Design review of a nanobody against a Paraburkholderia cupin domain

The most distinctive residue of this site is a glutamate, the only acidic side chain in a surface otherwise made of hydrophobic, polar and basic groups. It belongs to a cupin domain-containing protein from Paraburkholderia; cupins are a large family built around a small beta-barrel. The binder is a nanobody. Structures and binding effects alike were computed, not measured, and however plausible they look, they remain predictions.

Target: MTIEQVEVVSFGSVIVGSNEAQGIRHSLLSPASNKLLSLTHTTMEPGASAGEELYPMFCESQTAYVLKGKIRIQFSNKVVDLNAGDAITFPGREPHTYHNLDGSKSAELIWVMVPSVGR
Starting nanobody: QVQLQESGGGLVQAGGSLRLSCAASGHTFDLEIVGWFRQAPGKEREFVGAIVWRDGRTSYADSVKDRFTISRDNAKNTVYLEMNNLKPEDTAVYYCAAVQIPMGPPSDGGWYDYWGQGTQVTVSS

Predicted structure:
């Protein structure tokens, strides 16, 4: 692809897949027209959790990169704790959930999903 | 934006069947999951079932698993909920919902981006 197809997505301009009751907000950072990957910025309120139910994402590969705070990724047989600056990559269909471990501070992370979700 | 509209609700006798439709319009090619929820008077909204847009995989709440079927018609941008062997406890307002990027389980309605206005299903004994 060439630089003629350059698109800026502003943080906060597209909110998708959020759960306010759980204190989790996702801002889409990749263009809606991009079918090669999805990129989200996620904010988790103190103690926020996606819950205990493990759920697969319908992509081939998924990466989480922690910008701020401490995040727990829970799989069926494995728990991984991530600090700011850490990243984890796993198969998109691997059932998982995620938690902000800090009851007093918010956490922030980026999710990358390949190929883009919704293809 | 996506708009969802349910139809097909009504009054039916116990043991009967009913098919609900959820018509999607707008930027529907972005949707990943369509879910059905229901809410009876005085009760919390509960998950009924969901379908994955791309591959047609379905999941259901235990209470309806043997009786309800979700299907999709790609050409019409429509999802169906076929309800068989209906019981009085199935009486509720039924909602369809959709999400583009499902960052949590389909059984939790808090993750869905778009909601229809609902259609009433009443099952008489």
């Amino acid at each position: 692809m060439t630089i003629e197809q350059v698109e800026v997505v502003s943080f906060g301009s597209v909110i998708v897949g959020s759960n306010e009751a759980q204190g989790i907000r996702h801002s889409l950072l990749s263009p809606a027209s991009n079918k090669l990957l999805s990129l989200t910025h996620t904010t988790m309120e103190p103690g926020a959790s996606a819950g205990e139910e493990l759920y697969p994402m319908f992509c081939e590969s998924q990466t989480a990169y922690v910008l701020k705070g401490k995040i727990r990724i829970q799989f069926s047989n494995k728990v991984v704790d991530l600090n700011a600056g850490d990243a984890i990559t796993f198969p998109g269909r691997e059932p998982h959930t995620y938690h902000n471990l800090d009851g007093s501070k918010s956490a922030e992370l980026i999710w990358v999903m390949v190929p883009s979700v919704g293809r | 934006q996506v708009q969802l509209q349910e139809s097909g609700g009504g009054l039916v006798q116990a043991g009967g069947s009913l098919r609900l439709s959820c018509a999607a319009s707008g930027h529907t090619f972005d949707l990943e999951i369509v879910g059905w929820f229901r809410q009876a008077p005085g009760k919390e909204r509960e998950f009924v079932g969901a379908i994955v847009w791309r591959d047609g995989r379905t999941s259901y709440a235990d209470s309806v698993k043997d009786r309800f079927t979700i299907s999709r018609d790609n050409a019409k941008n429509t999802v169906y909920l076929e309800m068989n062997n209906l019981k009085p406890e199935d009486t509720a307002v039924y909602y369809c919902a959709a999400v583009q990027i499902p960052m949590g389980p389909p059984s939790d309605g808090g993750w869905y981006d778009y909601w229809g206005q609902g259609t009433q299903v009443t099952v008489s004994s």

Numbering is sequential along each chain, not an antibody scheme. The glutamate is the target's Glu53. In the starting model, binder Ser107 hydrogen-bonded to it and Pro105 packed against it and the target's Tyr55. Nearby in CDR3, Met103 covered the target's His26, Met57 and Trp111, while Trp111 of the binder lay against Ser18, Asn19, Ile24 and Ala50. CDR1 and CDR2 reached Phe58, Val117 and Gly118.

The first candidate carried D30A and E32I in CDR1, D55E in CDR2 and I101K in CDR3. It was predicted to bind far worse than the start, which remained the incumbent. Glu32 had packed on the target's Phe58 and Val117 and hydrogen-bonded to the backbone of Gly118; Ile32 held nothing steadily. Ala30 also lost its light contacts, whereas Glu55 gained a salt bridge with Arg93 and Lys101 stayed on Val16. The pose shifted. Losing the polar group at 32 may have contributed, since isoleucine's side chain cannot hydrogen-bond.

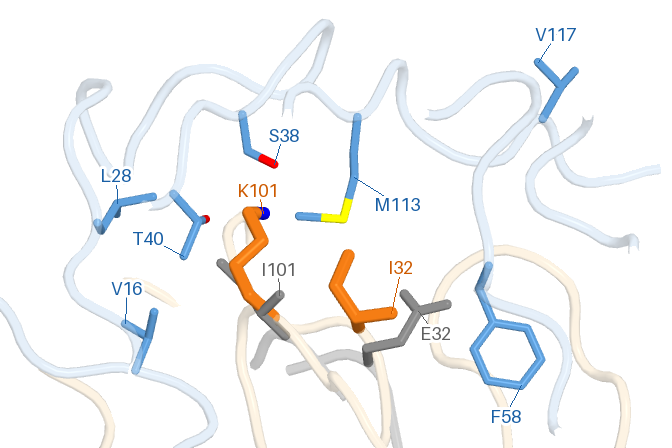
I101K and E32I near the target's Val16, Phe58 and Val117, with old side chains gray, new ones orange and target residues blue. Only one of the repeated predictions is pictured each time, with dashes for its possible hydrogen bonds; the text goes by what most predictions agree on, which may be fewer bonds.

The next candidate had one mutation in CDR3, P102L. Predicted affinity was higher, and it became the incumbent. Pro102 had packed on the target's Met57, while Leu102 only brushed Met57 and Phe58, so its own contacts do not explain the gain. Elsewhere, the backbone of Thr28 picked up a hydrogen bond to Arg119, and Ile101 now covered Val117 as well as Val16.

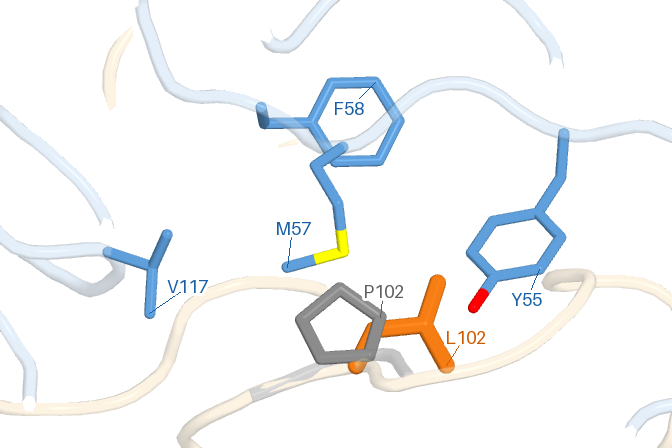
P102L beside the target's Met57 and Phe58, with Tyr55 and Val117 nearby.

W53Y in CDR2 was then combined with L102W, G104V and S107N in CDR3. This candidate was predicted to bind far worse, and the incumbent stood. In the incumbent, Trp53 packed on the target's Arg119, Leu102 and Gly104 made only light contacts, and Ser107 hydrogen-bonded to Glu53. The model gave no reliable placement for the variant, so its new contacts are unknown. Added bulk at 102 and 104 may have crowded the loop.

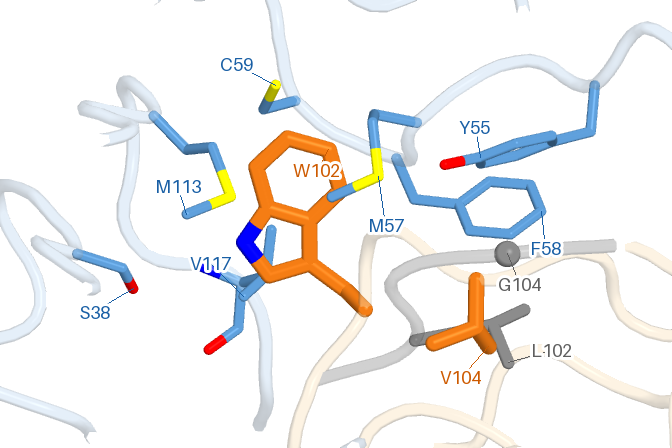
L102W and G104V laid onto the earlier pose, near the target's Tyr55, Met57 and Phe58.

Another candidate joined R57S in CDR2 to Q100N, M103F and D108N in CDR3. Its predicted affinity was far lower, and it was set aside. Arg57 had packed on the target's Phe58 despite lying close to the like-charged Arg93; Ser57 held nothing steadily, and Asn100 lost Val16. Phe103 kept Met113 but gave up His26, Met57, Trp111 and the backbone hydrogen bonds to Tyr55 and Tyr98. Asn108 exchanged a hydrogen bond to Asn19 for one to Gln22. The pose shifted, perhaps because the rigid phenylalanine ring could not fill methionine's place.

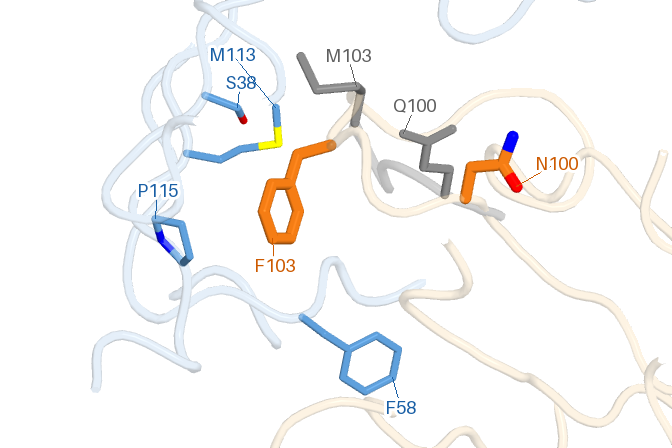
M103F and Q100N near the target's Phe58, Met113 and Pro115, with the old binder laid onto the new pose.

F29H in CDR1 was tried with M103Q, D108Y and G110V in CDR3. Again the candidate was predicted to bind far worse, leaving the incumbent in place. Phe29 had lightly touched the target's Arg119, Met103 had anchored the His26, Met57, Trp111 and Met113 patch, Asp108 had bonded to Asn19, and Gly110 had grazed Ser18 and Asn19. No trustworthy pose emerged. Polar glutamine may suit that largely hydrophobic patch poorly, though the mutations cannot be separated.

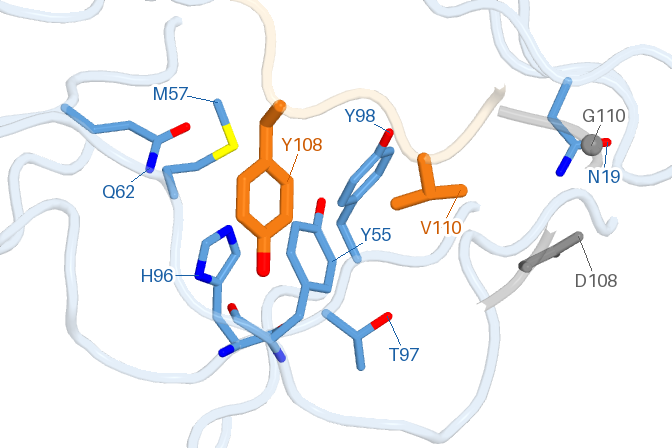
D108Y and G110V laid onto the earlier pose, near the target's Asn19, Tyr55 and Tyr98.

D108N was then tested alone in CDR3. Even by itself it was predicted to bind far worse, and it was not carried forward. Asp108 had hydrogen-bonded to the target's Asn19; with asparagine there, the model could not settle on a placement. The change removes a negative charge but keeps a similar size and hydrogen-bonding ability, so the listed contacts do not explain so large a drop.

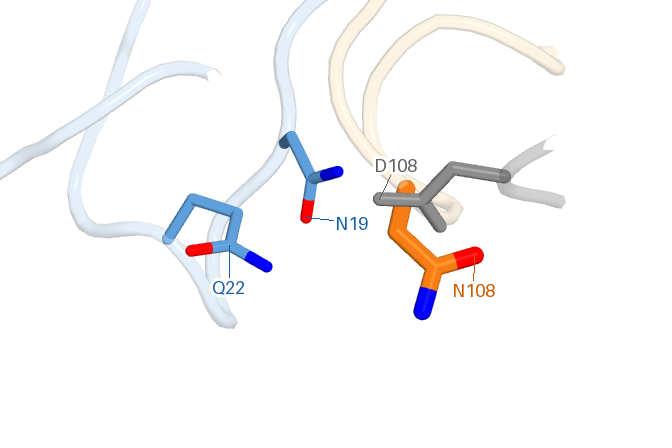
D108N laid onto the earlier pose, with the target's Asn19 and Gln22.

Four CDR3 mutations came next: L102A, P105L, S107G and G110R. The candidate's predicted affinity was far lower, so the incumbent was kept. Pro105 and Ser107 had both engaged the target's Glu53, the first by packing and the second by a hydrogen bond; Leu102 and Gly110 had touched the target only lightly. The new placement was unreliable. Glycine at 107 has no side chain to bond with Glu53, which may be part of the loss.

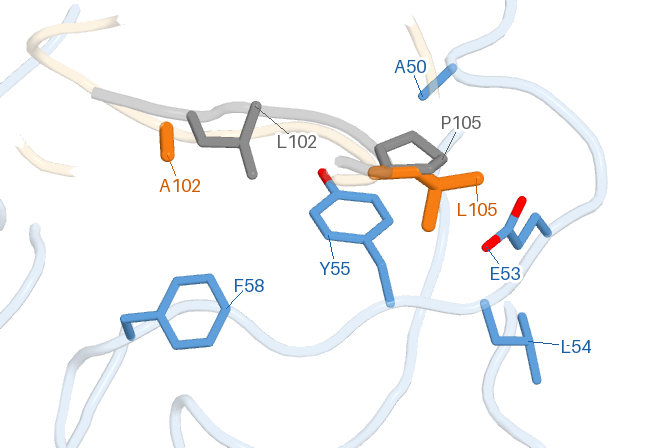
P105L and L102A laid onto the earlier pose, near the target's Glu53, Tyr55 and Phe58.

The following candidate combined L31M in CDR1, D55Y in CDR2, and V99P and D113Q in CDR3. It too was predicted to bind far worse and was dropped. Tyr55 of the binder did pack on the target's Phe58 and Arg93, where Asp55 had only grazed Arg93. Against that, Leu31 lost its backbone-to-backbone hydrogen bond with Arg119, Pro99 lost a light touch on Gly17, and Gln113 barely met Val16 and Gly17, where Asp113 had packed and hydrogen-bonded to Gly17's backbone. Thr28's bond to Arg119 and Glu32's packing on Val117 went as well. The lost contacts probably outweighed the new aromatic one.

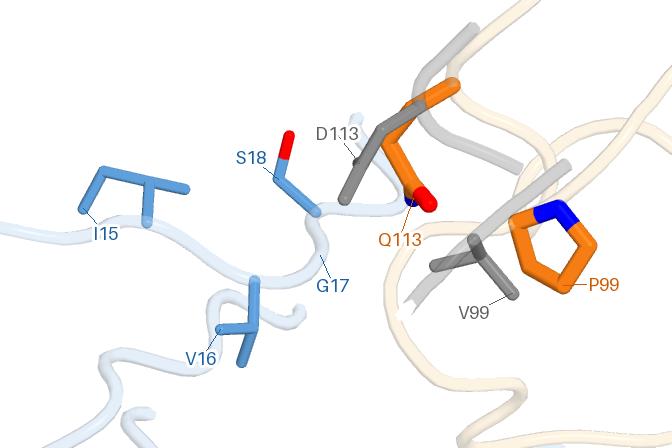
D113Q and V99P near the target's Val16 and Gly17, with Ile15 and Ser18.

V99I, I101A, G104S and P106Q were then made together in CDR3. The result was a far lower predicted affinity, and the incumbent held. Ile101 had packed on the target's Val16 and Val117, while the other three positions made only light contacts with Gly17 or Tyr55. No dependable pose was found. Alanine offers much less hydrophobic surface than isoleucine, a plausible partial reason.

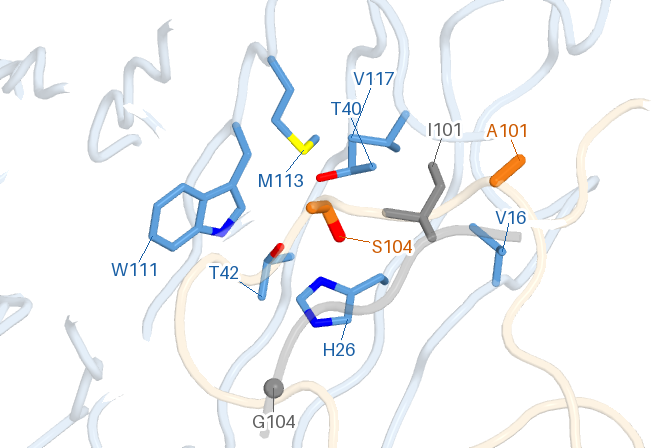
I101A and G104S laid onto the earlier pose, near the target's Val16, Trp111 and Val117.

R57M in CDR2 was paired with P105M, S107L and G110R in CDR3. This candidate was predicted to bind far worse and went no further. Arg57 had packed on the target's Phe58 near Arg93, Pro105 and Ser107 had engaged Glu53, and Gly110 had skimmed Ser18 and Asn19. The variant's pose was not reliable. Leucine at 107 cannot hydrogen-bond to Glu53 through its side chain, which may have hurt.

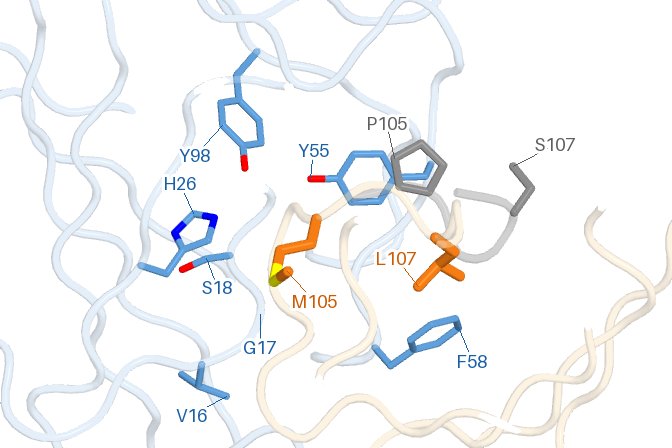
P105M and S107L laid onto the earlier pose, near the target's Tyr55, Phe58 and Tyr98.

V34M, a single mutation in CDR1, followed. Predicted affinity was about the same, so the incumbent was retained. Neither valine nor methionine held a steady contact with the target, which fits the lack of effect.

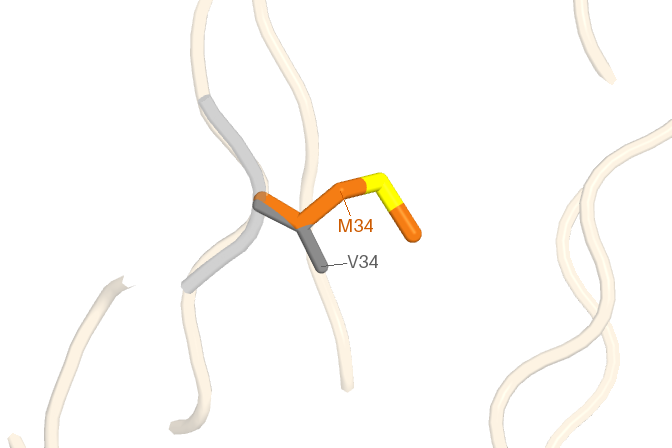
V34M, with no target residue close enough to be drawn.

L31S, also in CDR1, was tested alone. It was predicted to bind about equally well and was not adopted. The backbone bond between Leu31 and the target's Arg119 disappeared, as did Thr28's bond to Arg119 and Glu32's packing on Phe58 and Val117. Ile33 gained packing on Phe58, which may have offset some of this.

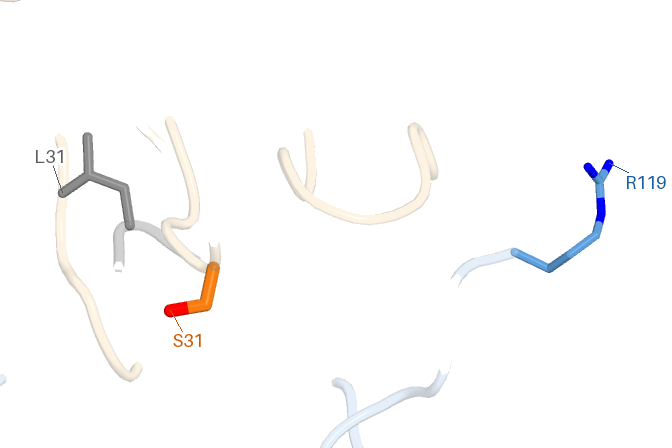
L31S beside the target's Arg119.

L31H in CDR1 was next combined with Q100L, M103V and P105N in CDR3. Predicted binding was essentially unchanged, and the incumbent stayed. His31 hydrogen-bonded to the backbone of the target's Ala32 and packed on Lys35 and Val117. Leu100 moved from Val16 to Ala32. Val103 kept His26, Trp111 and Met113 but lost Met57, and Asn105 kept Tyr55 while hydrogen-bonding to Glu53. The bonds of 28 and 31 to Arg119 were lost, along with Glu32's packing. New contacts seem to have balanced lost ones.

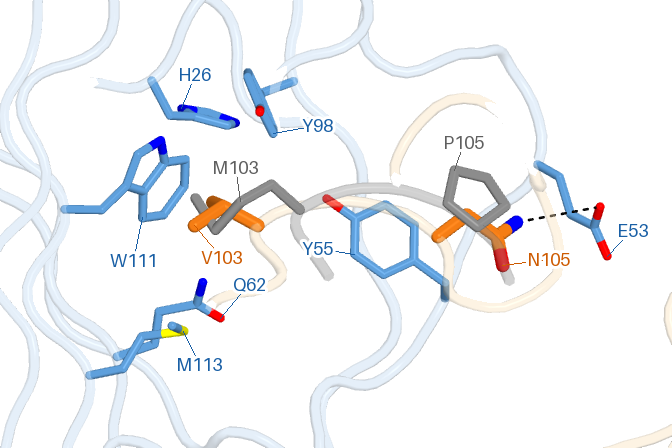
M103V and P105N near the target's His26, Glu53, Tyr55 and Trp111.

T28I changed one CDR1 residue. The candidate's predicted affinity did not move appreciably, and the incumbent remained. Thr28's backbone hydrogen bond to the target's Arg119 vanished and Ile28 gained no steady contact, suggesting that this bond contributed little.

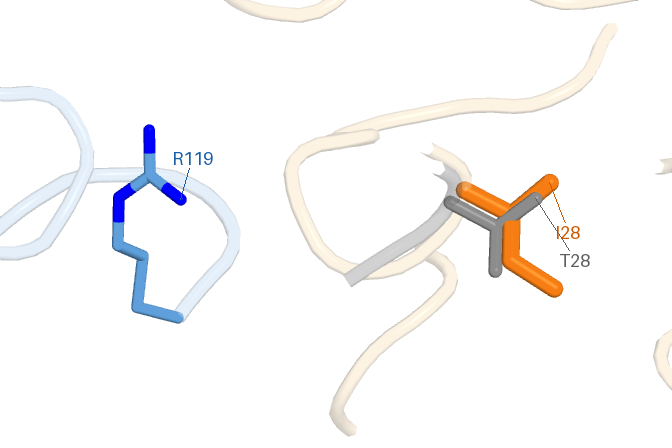
T28I beside the target's Arg119.

R57Y in CDR2 was grouped with V99N, P105M and W111L in CDR3. It was predicted to bind far worse and was rejected. The binder's Trp111 had covered the target's Ser18, Asn19, Ile24 and Ala50; Arg57 had packed on Phe58, Pro105 on Glu53 and Tyr55, and Val99 had brushed Gly17. No confident placement replaced them. Leucine is smaller than tryptophan and lacks its aromatic surface, which may account for part of the drop.

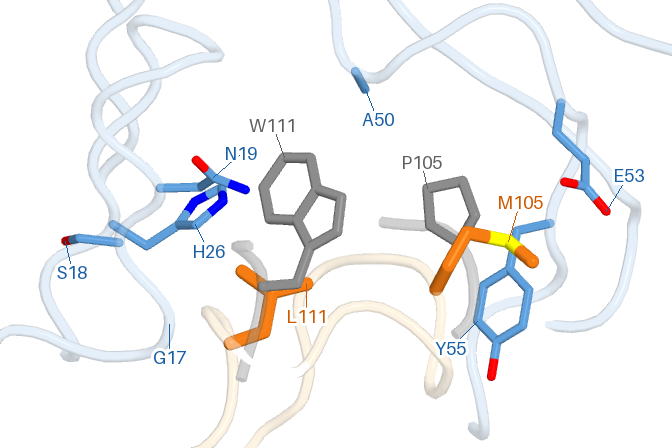
W111L and P105M laid onto the earlier pose, near the target's Asn19, Ala50, Glu53 and Tyr55.

The next candidate carried R57S in CDR2 with Q100H, D108N and G109P in CDR3. It was predicted to bind better and replaced the incumbent. Ser57 only grazed the target's Phe58, His100 left Val16 for light contacts with Val117 and Gly118, and Asn108 bonded to Gln22 instead of Asn19. Pro109 touched nothing steadily, as Gly109 had before it. Met103 also gained packing on Thr40. Removing the positive charge near Arg93 may have helped, but the mutations were not separated, and both R57S and D108N had appeared in a far weaker candidate.

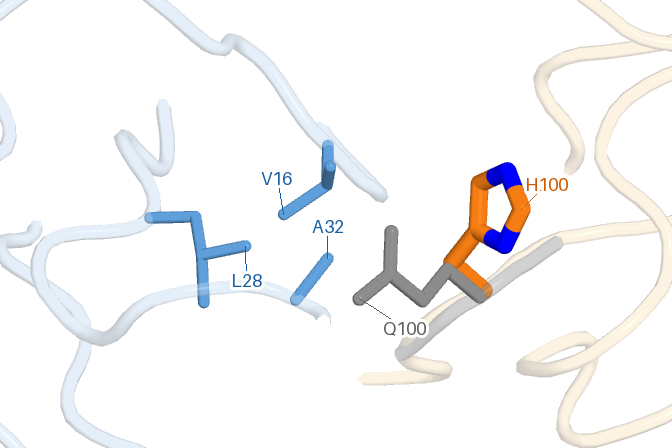
Q100H near the target's Val16, Leu28 and Ala32.

G104M was then made alone in CDR3. Against the new incumbent it was predicted to bind far worse, and it was discarded. Gly104 had barely met the target's Tyr55; Met104 packed on Ala50, Pro106 gained Tyr55, and the binder's Trp111 gained Gly17 and a hydrogen bond to Gln22. In exchange, Met103 lost Thr40 and its backbone bond to Tyr55, and Glu32 lost Val117. The larger side chain probably disturbed the loop around Met103.

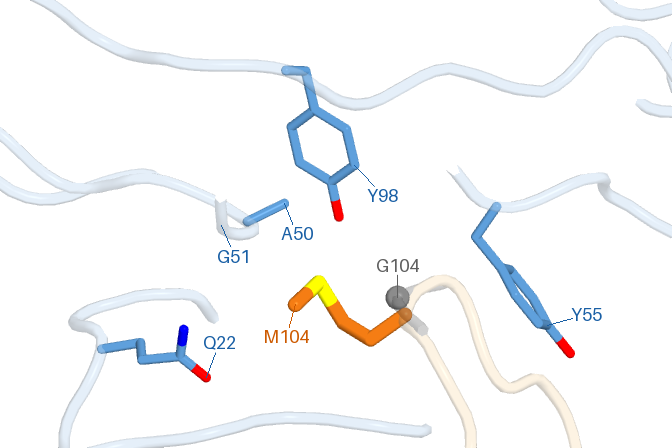
G104M near the target's Ala50, Tyr55 and Gln22.

The best design overall was therefore the start plus P102L, R57S, Q100H, D108N and G109P, predicted to bind far better than the start.

Final design: QVQLQESGGGLVQAGGSLRLSCAASGHTFDLEIVGWFRQAPGKEREFVGAIVWRDGSTSYADSVKDRFTISRDNAKNTVYLEMNNLKPEDTAVYYCAAVHILMGPPSNPGWYDYWGQGTQVTVSS

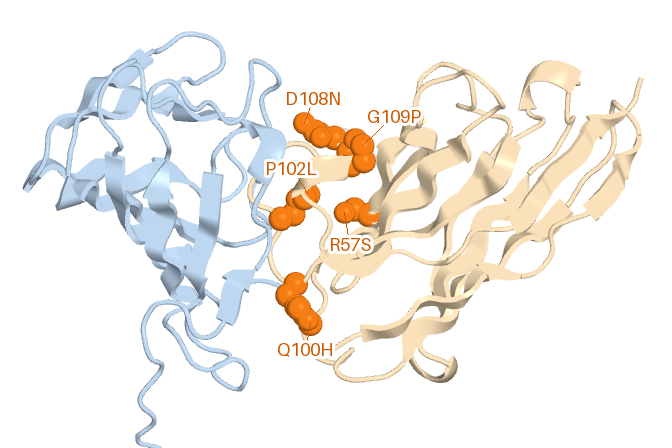
The whole final complex, target pale blue and binder pale orange, with the side chains that differ from the start as orange spheres.

What this target appears to want is a CDR3 that fills a hydrophobic surface while meeting a few polar groups. The predictions favor an aliphatic side chain at 103, over the target's His26, Thr40 and Trp111: methionine served best, valine was tolerated in company, and phenylalanine and glutamine appeared only in far weaker groups. They also favor isoleucine at 101 against Val16 and Val117, and tryptophan at 111 against Ser18, Asn19, Ile24 and Ala50, though their replacements were never tested alone.

Around Glu53, they favor keeping serine at 107 and proline at 105; asparagine at 105 was tolerated, while leucine and methionine there appeared only in failing groups. Asp113, bonded to Gly17's backbone, and Asp55, in a salt bridge with Arg93 in the final model, also merit keeping, again on grouped evidence.

Glycine at 104 has the firmest support: methionine alone was predicted to be far worse, and valine and serine failed in groups. Larger residues at 110 fared badly too, always in company. Leucine at 102 is favored over proline by a direct test. Asparagine at 108 is best treated as dependent on its partners, since it was far worse alone yet present in the best design. Positions 28, 31 and 34 look forgiving and offer little obvious gain.